Mutating a nanobody against a VapC family toxin

The target is a VapC family toxin of a type II toxin-antitoxin system, from an unclassified Ekhidna: MEKNNLLIDSQILIWSQHEPEKLSKKARDFLLDDRLIKWVSVVSIWELTVKITKGTLKFDFNWNHLFENQPFELLKVEVNHIDKTRTLPFIHKDPFDRLLIAQSIVEGIPLITSDKQIQLYDFPHFKA

The starting nanobody, numbered sequentially rather than by an antibody scheme: EVQLVESGGGLVQAGGSLRLSCVASGITVSRNTLAWYRQPPGNERDWVATITIYQTRYADSVKGRFTVSRDNAKNTLYLQMNSLEPEDTATYYCWDYWNDIWGQGTLVTVSS

Structure prediction before any mutation:
């Protein structure tokens, strides 16, 4: 069976690992749907690692556990993802979120997000 | 096959204590995200507590009264319920988040 794809934003990833009770029923149903391939971008890993190092995020992550024991796949960053950010409107200014949006657009993988600024972009996404 | 079996429910007086058990098979409780939910009579399921590999979290209504623990040797998750109130009356369910598997539940009745 061919499966559809879903790209997970950083906040949804945080909730899924540390505070799953905060996920909306819709977001939870998407994460638990085994017909969907759930992608976690290297961009999100980088963003979260930066925040942990700065001390602005108190949550930790075991990336091996996540990819080995949970239904997530790793999405790598490619040059064309980065290049796409040049044409994104300046609605959202955070370079991590802009790159995640660009990856979603280039790969044709809908992004699930609770970030209202990301939701203003014209691309396939699901509101968490 | 993943299975969760709750036990330990019963009738208890207000102010009393009970310990619920959730015996798991097909998963390892120490490496999974598990939760306790409860369904009061005639109501929706309410979140009680979540345990991940990182931490345990509790609903505000049960903080300081309920404690989640686990016995890795018995592959069992526990919910210790102290200072029980009639509002705690519910069927309590253990839930495996990533497998979306619920146990059959165990009834707790707290009499005034």
């Amino acid at each position: 069976m061919e499966k559809n794809n879903l790209l997970i934003d950083s906040q949804i990833l945080i909730w899924s690992q540390h505070e799953p009770e905060k996920l909306s029923k819709k977001a939870r149903d998407f994460l638990l749907d085994d017909r969907l391939i759930k992608w976690v971008s290297v961009v999100s890993i980088w963003e979260l690692t930066v925040k942990i190092t700065k001390g602005t995020l108190k949550f930790d992550f075991n990336w091996n556990h996540l990819f080995e024991n949970q239904p997530f796949e790793l999405l790598k960053v490619e040059v064309n993802h980065i290049d796409k950010t040049r044409t994104l409107p300046f609605i959202h200014k955070d370079p991590f979120d802009r790159l995640l949006i660009a990856q979603s657009i280039v790969e044709g993988i809908p992004l699930i997000t609770s970030d209202k600024q990301i939701q203003l972009y014209d691309f396939p996404h699901f509101k968490a | 096959e993943v299975q969760l079996v709750e036990s330990g429910g019963g009738l208890v007086q207000a102010g009393g204590s009970l310990r619920l058990s959730c015996v798991a098979s097909g998963i390892t409780v120490s490496r999974n995200t598990l939760a306790w939910y409860r369904q009061p009579p005639g109501n929706e399921r309410d979140w009680v507590a979540t345990i991940t590999i990182y931490q345990t979290r509790y609903a505000d209504s049960v903080k300081g009264r309920f404690t989640v623990s686990r016995d890795n040797a018995k592959n069992t998750l526990y919910l210790q319920m102290n200072s029980l109130e009639p509002e705690d009356t519910a069927t309590y369910y253990c839930w495996d988040y990533w497998n979306d598997i619920w146990g059959q539940g165990t009834l707790v009745t707290v009499s005034s």

All structures and effects on binding here are computed predictions, presumably reasonable but not measured.

Q: In round 1, does the binder mutation Y54->L leave predicted binding intact?

A: No, it greatly impairs predicted binding. In the starting design, Y54 of CDR2 lies against target Q17, H18, D60, F61 and N62 and hydrogen-bonds to the N62 backbone. With leucine, the nanobody cannot be placed reliably on the target. Leucine has neither the ring nor the hydroxyl, and either loss could matter.

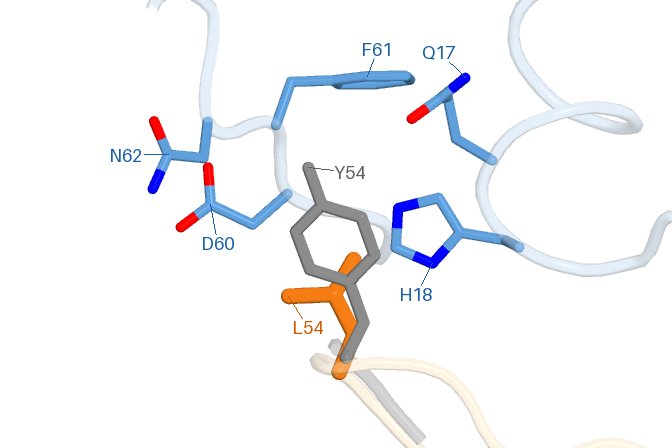
Y54->L, overlaid on the earlier pose, with the old side chain gray, the new one orange, and target Q17, H18, D60, F61 and N62 blue. Here and below, any dashes link polar atoms that lie close in one sampled model; the description keeps to bonds found in a majority of the models.

Q: In round 2, does the Y54->R variant lose or gain predicted affinity relative to the running best?

A: It loses a great deal of predicted affinity, and no dependable binding arrangement emerges. Arginine is long and can donate hydrogen bonds, but its flexible, charged side chain apparently cannot replace the ring, even with the target's acidic D60 nearby.

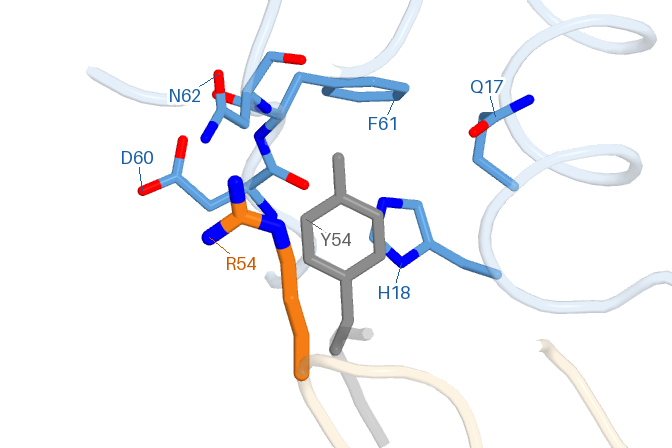
Y54->R beside target Q17, H18, D60, F61 and N62.

Q: Judge the Y54->N variant in round 3: does modelled binding drop?

A: Yes, modelled binding drops sharply, and the binder's position becomes uncertain. Asparagine offers hydrogen bonding but little reach or surface, which suggests that polarity alone is not enough here. The starting design remains the running best.

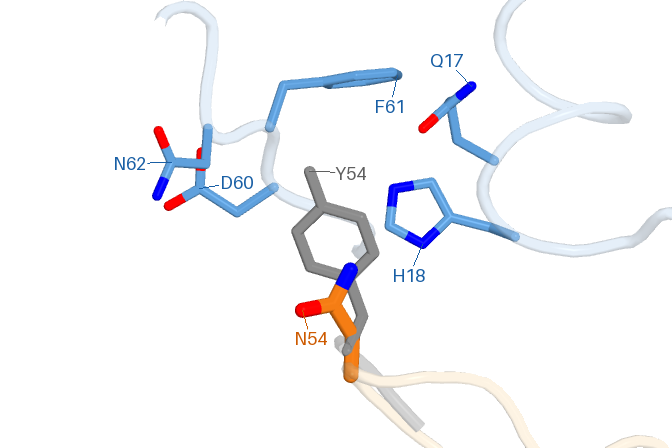
Y54->N with target Q17, H18, D60, F61 and N62.

Q: Would R31->L, in round 4, hurt the binder's predicted grip on the target?

A: No, it would improve the predicted grip. Binder R31, in CDR1, hydrogen-bonds to target N69 and, through its backbone, to target H65. Leucine keeps the backbone bond and gives up the one to N69. Elsewhere, binder T50 loses its hydrogen bond to target E21, and binder Y97 its contact with target L23. These losses do not explain the gain, though they suggest that the N69 bond is dispensable. R31->L joins the running best.

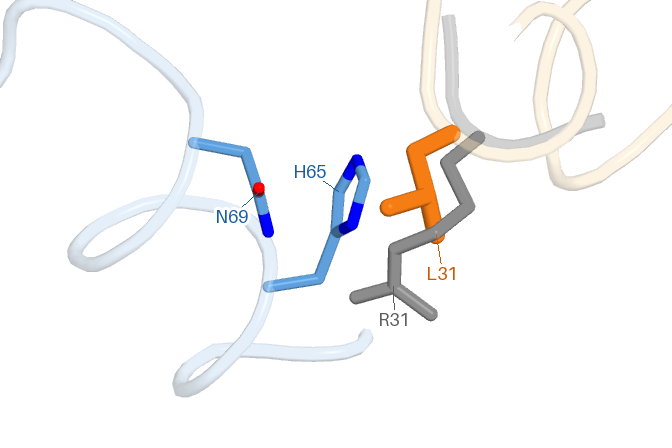
R31->L near target H65 and N69.

Q: If we introduce Y97->W in round 5, should we expect the binder to improve?

A: No, expect no meaningful change. Y97, in CDR3, rests against target P20, R28 and L32. The larger tryptophan keeps these and also reaches target L23 and L31, while its binder neighbour W98 loses target L32. The gains and the loss may offset each other. Tyrosine stays.

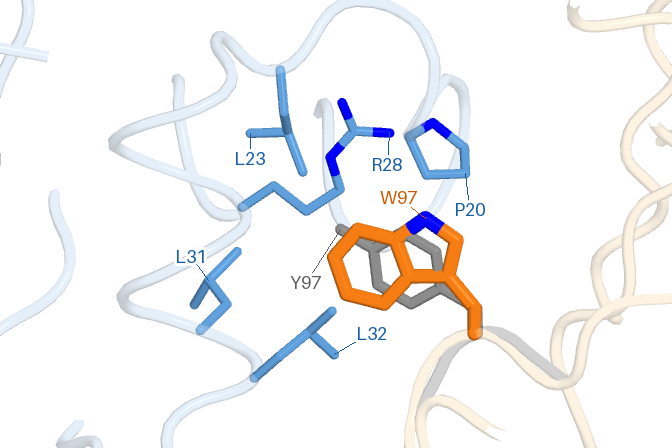
Y97->W among target P20, L23, R28, L31 and L32.

Q: Round 6 introduces I53->T. What happens to predicted binding?

A: Predicted binding decreases steeply. Both side chains at this CDR2 position contact target H65, but the surroundings shift. Binder Q55 gains a hydrogen bond to target H18, binder Y97 trades target L32 for L23, and binder W98 loses target S16 and L32. The smaller, more polar threonine may alter how the nanobody sits, at the expense of CDR3 packing. Isoleucine stays.

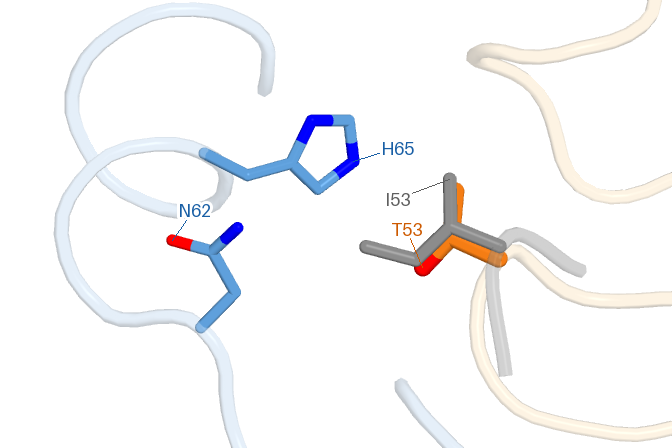
I53->T beside target N62 and H65.

Q: In round 7, does Y54->L leave predicted binding intact in the design that carries R31->L?

A: No, it severely impairs predicted binding. Tyrosine still covers the target patch from round 1 and bonds to the N62 backbone, whereas leucine again yields no trustworthy complex. The improvement in CDR1 does not appear to make this tyrosine any less necessary.

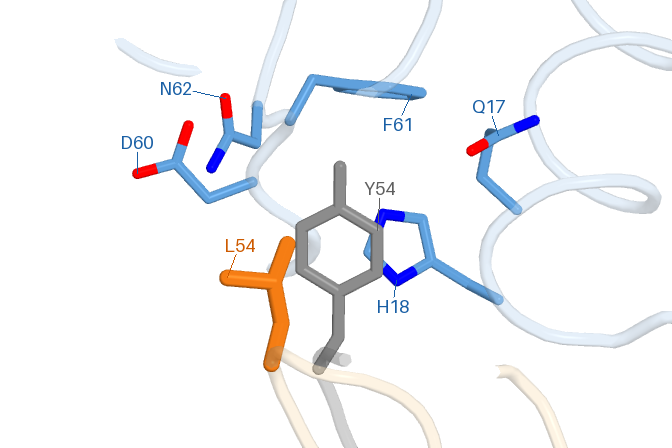
Y54->L in the R31->L background, with target Q17, H18, D60, F61 and N62.

Q: Could you tell me whether the N99->Y variant of round 8 loses or gains predicted affinity?

A: It loses predicted affinity by a wide margin. N99, in CDR3, has no consistent contact with the target, yet tyrosine here leaves the docking unresolved. Contacts do not explain this. Perhaps asparagine supports the loop shape that presents the adjacent W98, or the bulky ring has no room. N99 stays.

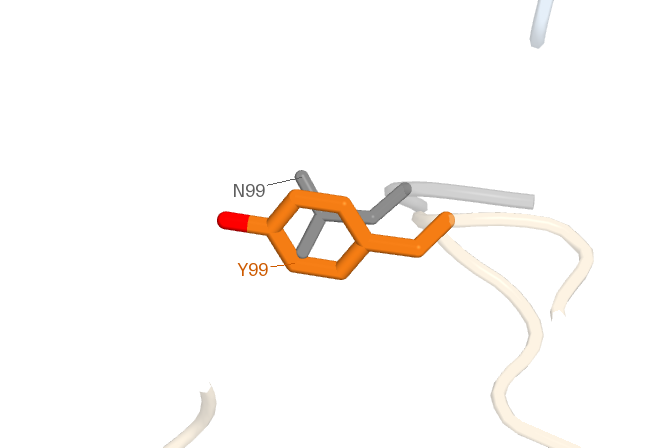
N99->Y, with no target residue close enough to be drawn.

Q: Judge the D100->N variant in round 9: does modelled binding drop?

A: No, modelled binding climbs. This CDR3 residue lies against target L32 both before and after. Asparagine has nearly the shape of aspartate without the negative charge, so it plausibly costs less to shield from water beside a hydrophobic leucine. The running best now carries R31->L + D100->N.

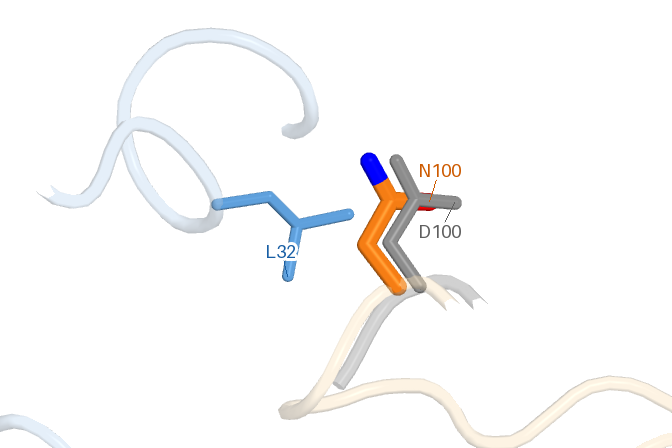
D100->N next to target L32.

Q: Would N100->S, in round 10, hurt the binder's predicted grip?

A: Yes, it would greatly weaken predicted binding. Serine only grazes target L32, where asparagine makes fuller contact, and binder W98 loses its contact with target L31. Since serine is also neutral, removing the charge is evidently not sufficient: the position seems to need length too. N100 stays.

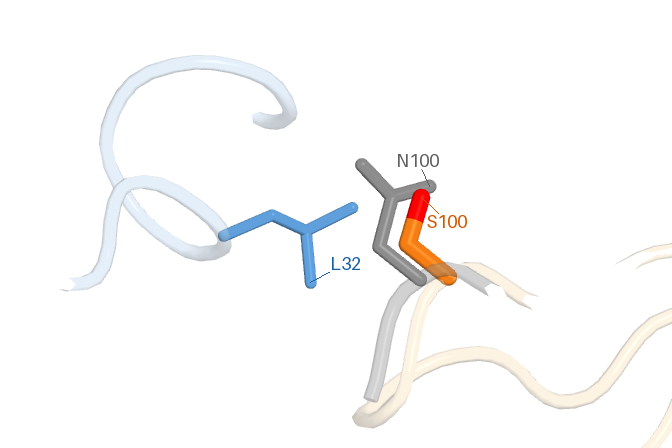
N100->S next to target L32.

Q: If we introduce Y54->S in round 11, should we expect the binder to improve?

A: No, expect a large decline. In the running best, Y54 contacts target Q17, H18, D60 and F61 and bonds to the N62 backbone. The serine variant has no reliable placement. Serine retains a hydroxyl, but holds it close to the main chain, probably too far back to stand in for tyrosine's, and supplies no ring.

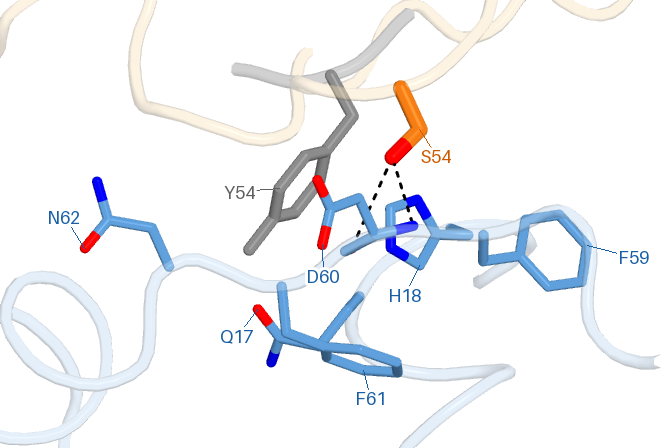
Y54->S with target Q17, H18, F59, D60, F61 and N62.

Q: Round 12 introduces W98->L. What happens to predicted binding?

A: Predicted binding falls a long way. W98, in CDR3, nestles among target S16, L31, L32, Q70, P71 and F72, a largely hydrophobic group. With leucine, the model cannot settle on a convincing complex. Leucine is hydrophobic too, but is probably too small to span the surface that the broad indole ring covers. W98 stays.

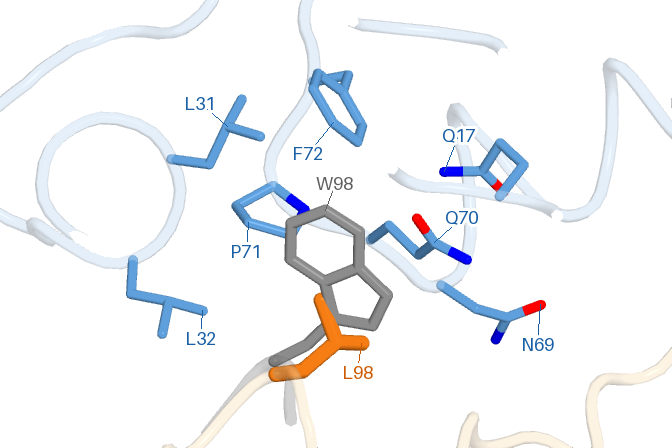
W98->L among target Q17, L31, L32, N69, Q70, P71 and F72.

Q: In round 13, does R57->Y leave predicted binding intact?

A: No, it badly impairs predicted binding. R57, in CDR2, lies along target E19 and E21 and forms salt bridges with them, despite the target's positive K22 nearby. Tyrosine gives these up, instead touching target H18 and bonding to its backbone, while binder Q55 loses its own bond to that backbone. Binder Y37 gains a hydrogen bond to target R28. The new bonds apparently cannot repay the lost charge pairing, and R57 stays.

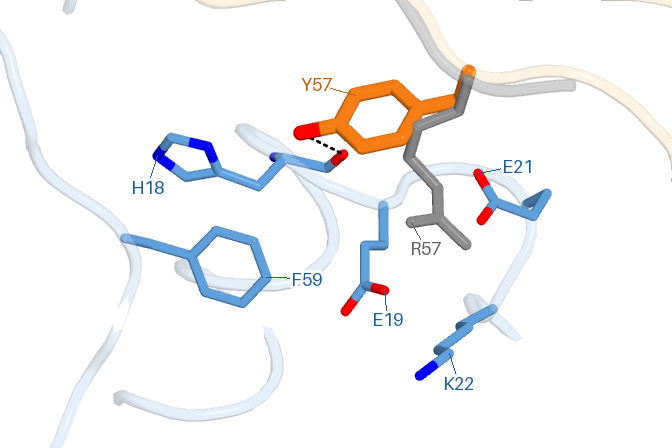
R57->Y with target H18, E19, E21, K22 and F59.

Q: In round 14, does the Y97->H variant lose or gain predicted affinity relative to the running best?

A: Neither gain nor loss is predicted. Tyrosine's packing against target P20, R28 and L32 gives way to faint contacts with those residues and L23, while binder T52 picks up target P20. Together with round 5, this suggests that the extent of packing at position 97 matters little, at least among aromatic side chains. The running best keeps tyrosine.

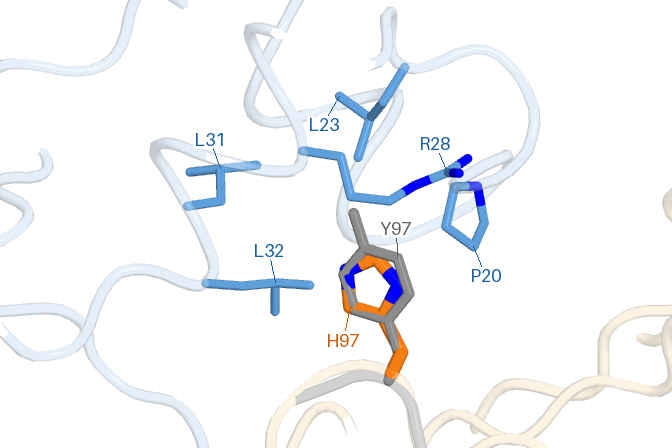
Y97->H among target P20, L23, R28, L31 and L32.

Q: Judge the binder's L31->M variant in round 15: does modelled binding drop?

A: No, modelled binding holds steady. Methionine preserves the backbone hydrogen bond to target H65 and adds packing against that histidine, with no clear benefit. A main-chain bond can survive a change of side chain, as it does here with arginine, leucine and methionine. Leucine stays.

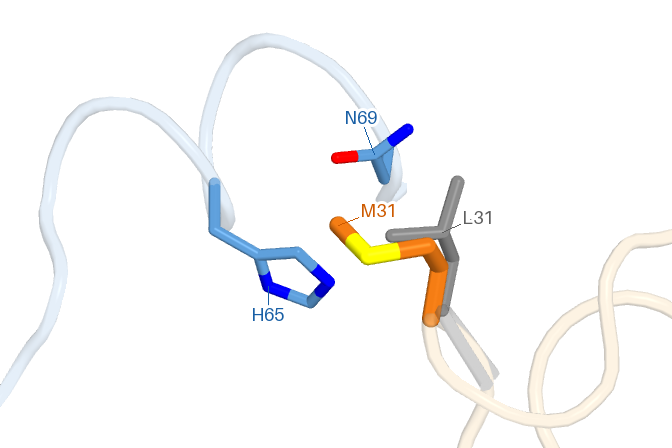
Binder L31->M near target H65 and N69.

Q: Would Q55->N, in round 16, hurt the binder's predicted grip?

A: No, it would strengthen the predicted grip. Both amides at this CDR2 position hydrogen-bond to the backbone of target H18, so the contacts alone do not account for the gain. Asparagine is shorter by a methylene group and may make the same bond with less flexibility to give up. The running best becomes R31->L + Q55->N + D100->N.

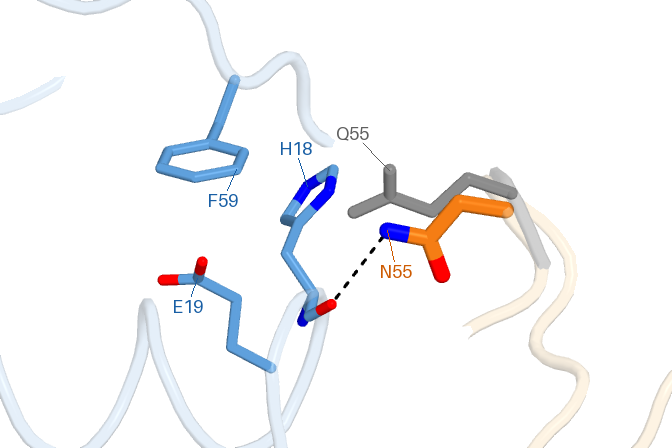
Q55->N beside target H18, E19 and F59.

Q: If we introduce N32->Q in round 17, should we expect the binder to improve?

A: No, expect much the same binding. Binder N32, in CDR1, makes no lasting contact with the target, and the longer glutamine just brushes target N69. So light a touch presumably adds little, and the mutation is not kept.

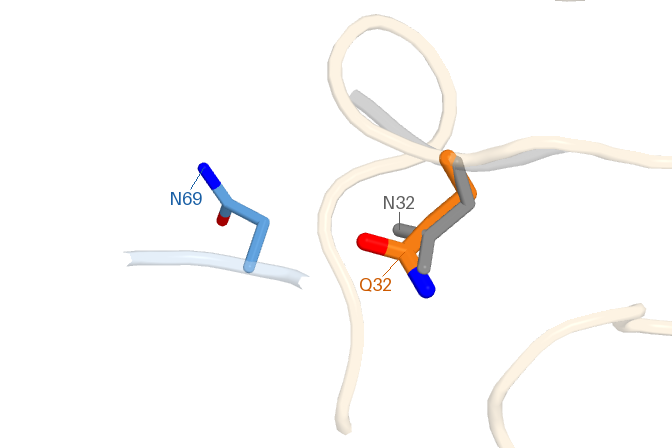
N32->Q near target N69.

Q: Round 18 introduces T28->D. What happens to predicted binding?

A: Predicted binding stays put. Neither threonine nor aspartate at this CDR1 position engages the target consistently, so the added charge probably faces solvent. The running best keeps threonine.

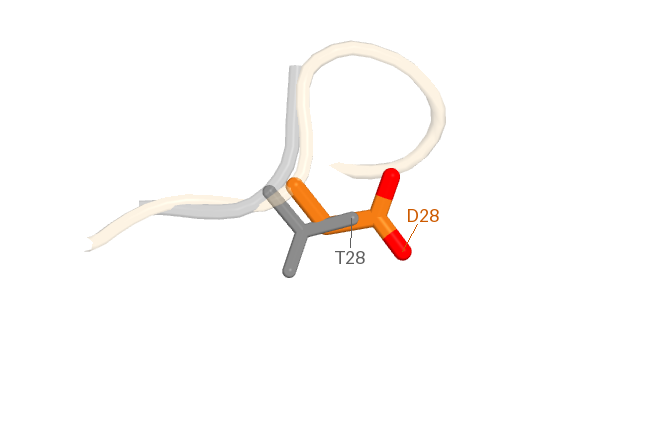
T28->D, with no target residue near enough to appear.

Q: In round 19, does Y54->K leave predicted binding intact?

A: No, it impairs predicted binding heavily. Y54 now sits against target Q17, H18 and F61 and still bonds to the N62 backbone, while the lysine variant cannot be docked with any certainty. Like every other replacement tried here, lysine lacks an aromatic ring, the likeliest common cause of the losses. Tyrosine stays.

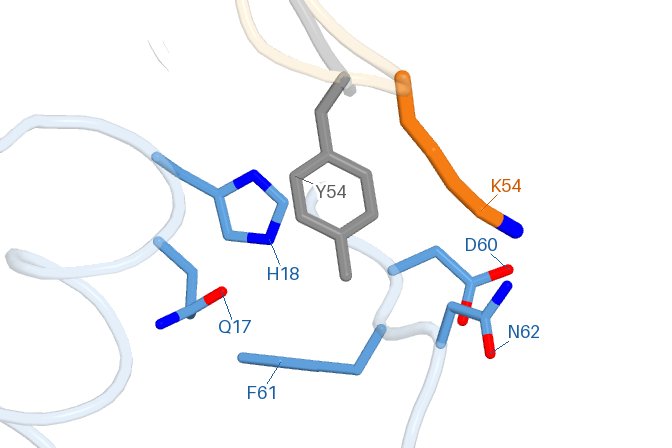
Y54->K with target Q17, H18, D60, F61 and N62.

The best design overall carries R31->L + Q55->N + D100->N. It is predicted to bind far better than the starting nanobody, and its interface is modelled with confidence.

Its sequence is: EVQLVESGGGLVQAGGSLRLSCVASGITVSLNTLAWYRQPPGNERDWVATITIYNTRYADSVKGRFTVSRDNAKNTLYLQMNSLEPEDTATYYCWDYWNNIWGQGTLVTVSS

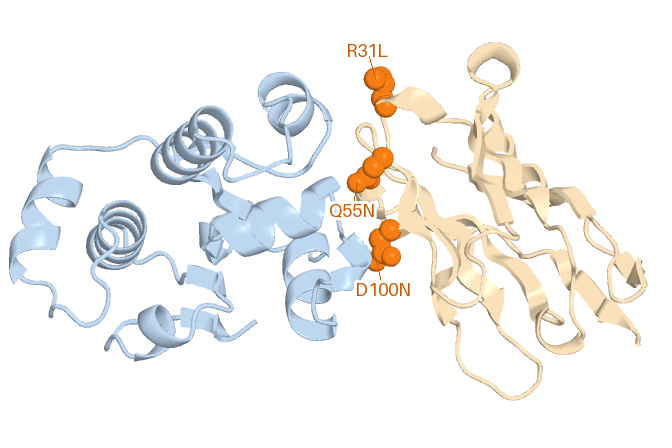
The final complex, with the target pale blue, the binder pale orange and the side chains that differ from the start shown as orange spheres.

For this target, the predictions favor an interface carried by CDR2 and CDR3, especially binder positions 54, 57 and 98. Position 54 wants tyrosine, to lie against target Q17, H18 and F61 and bond to the N62 backbone. Position 57 wants arginine's positive charge opposite target E19 and E21. Position 98 wants the broad ring of tryptophan against the target patch around L31, L32, P71 and F72.

Around these anchors, the predictions favor isoleucine at binder position 53 and leucine or methionine at 31, both beside target H65. Asparagine suits position 55, where it bonds to the target's H18 backbone, and position 100, where it meets target L32 without bringing a charge. Binder position 97 accepts tyrosine, tryptophan or histidine, and the mutations tried at 28 and 32 make little difference.

The predictions argue against non-aromatic replacements at binder positions 54 and 98, giving up the salt bridges at 57, threonine at 53, and a negative charge or a side chain as short as serine at 100. They also disfavor tyrosine at 99, a reminder that a loop residue can matter even without a regular contact of its own.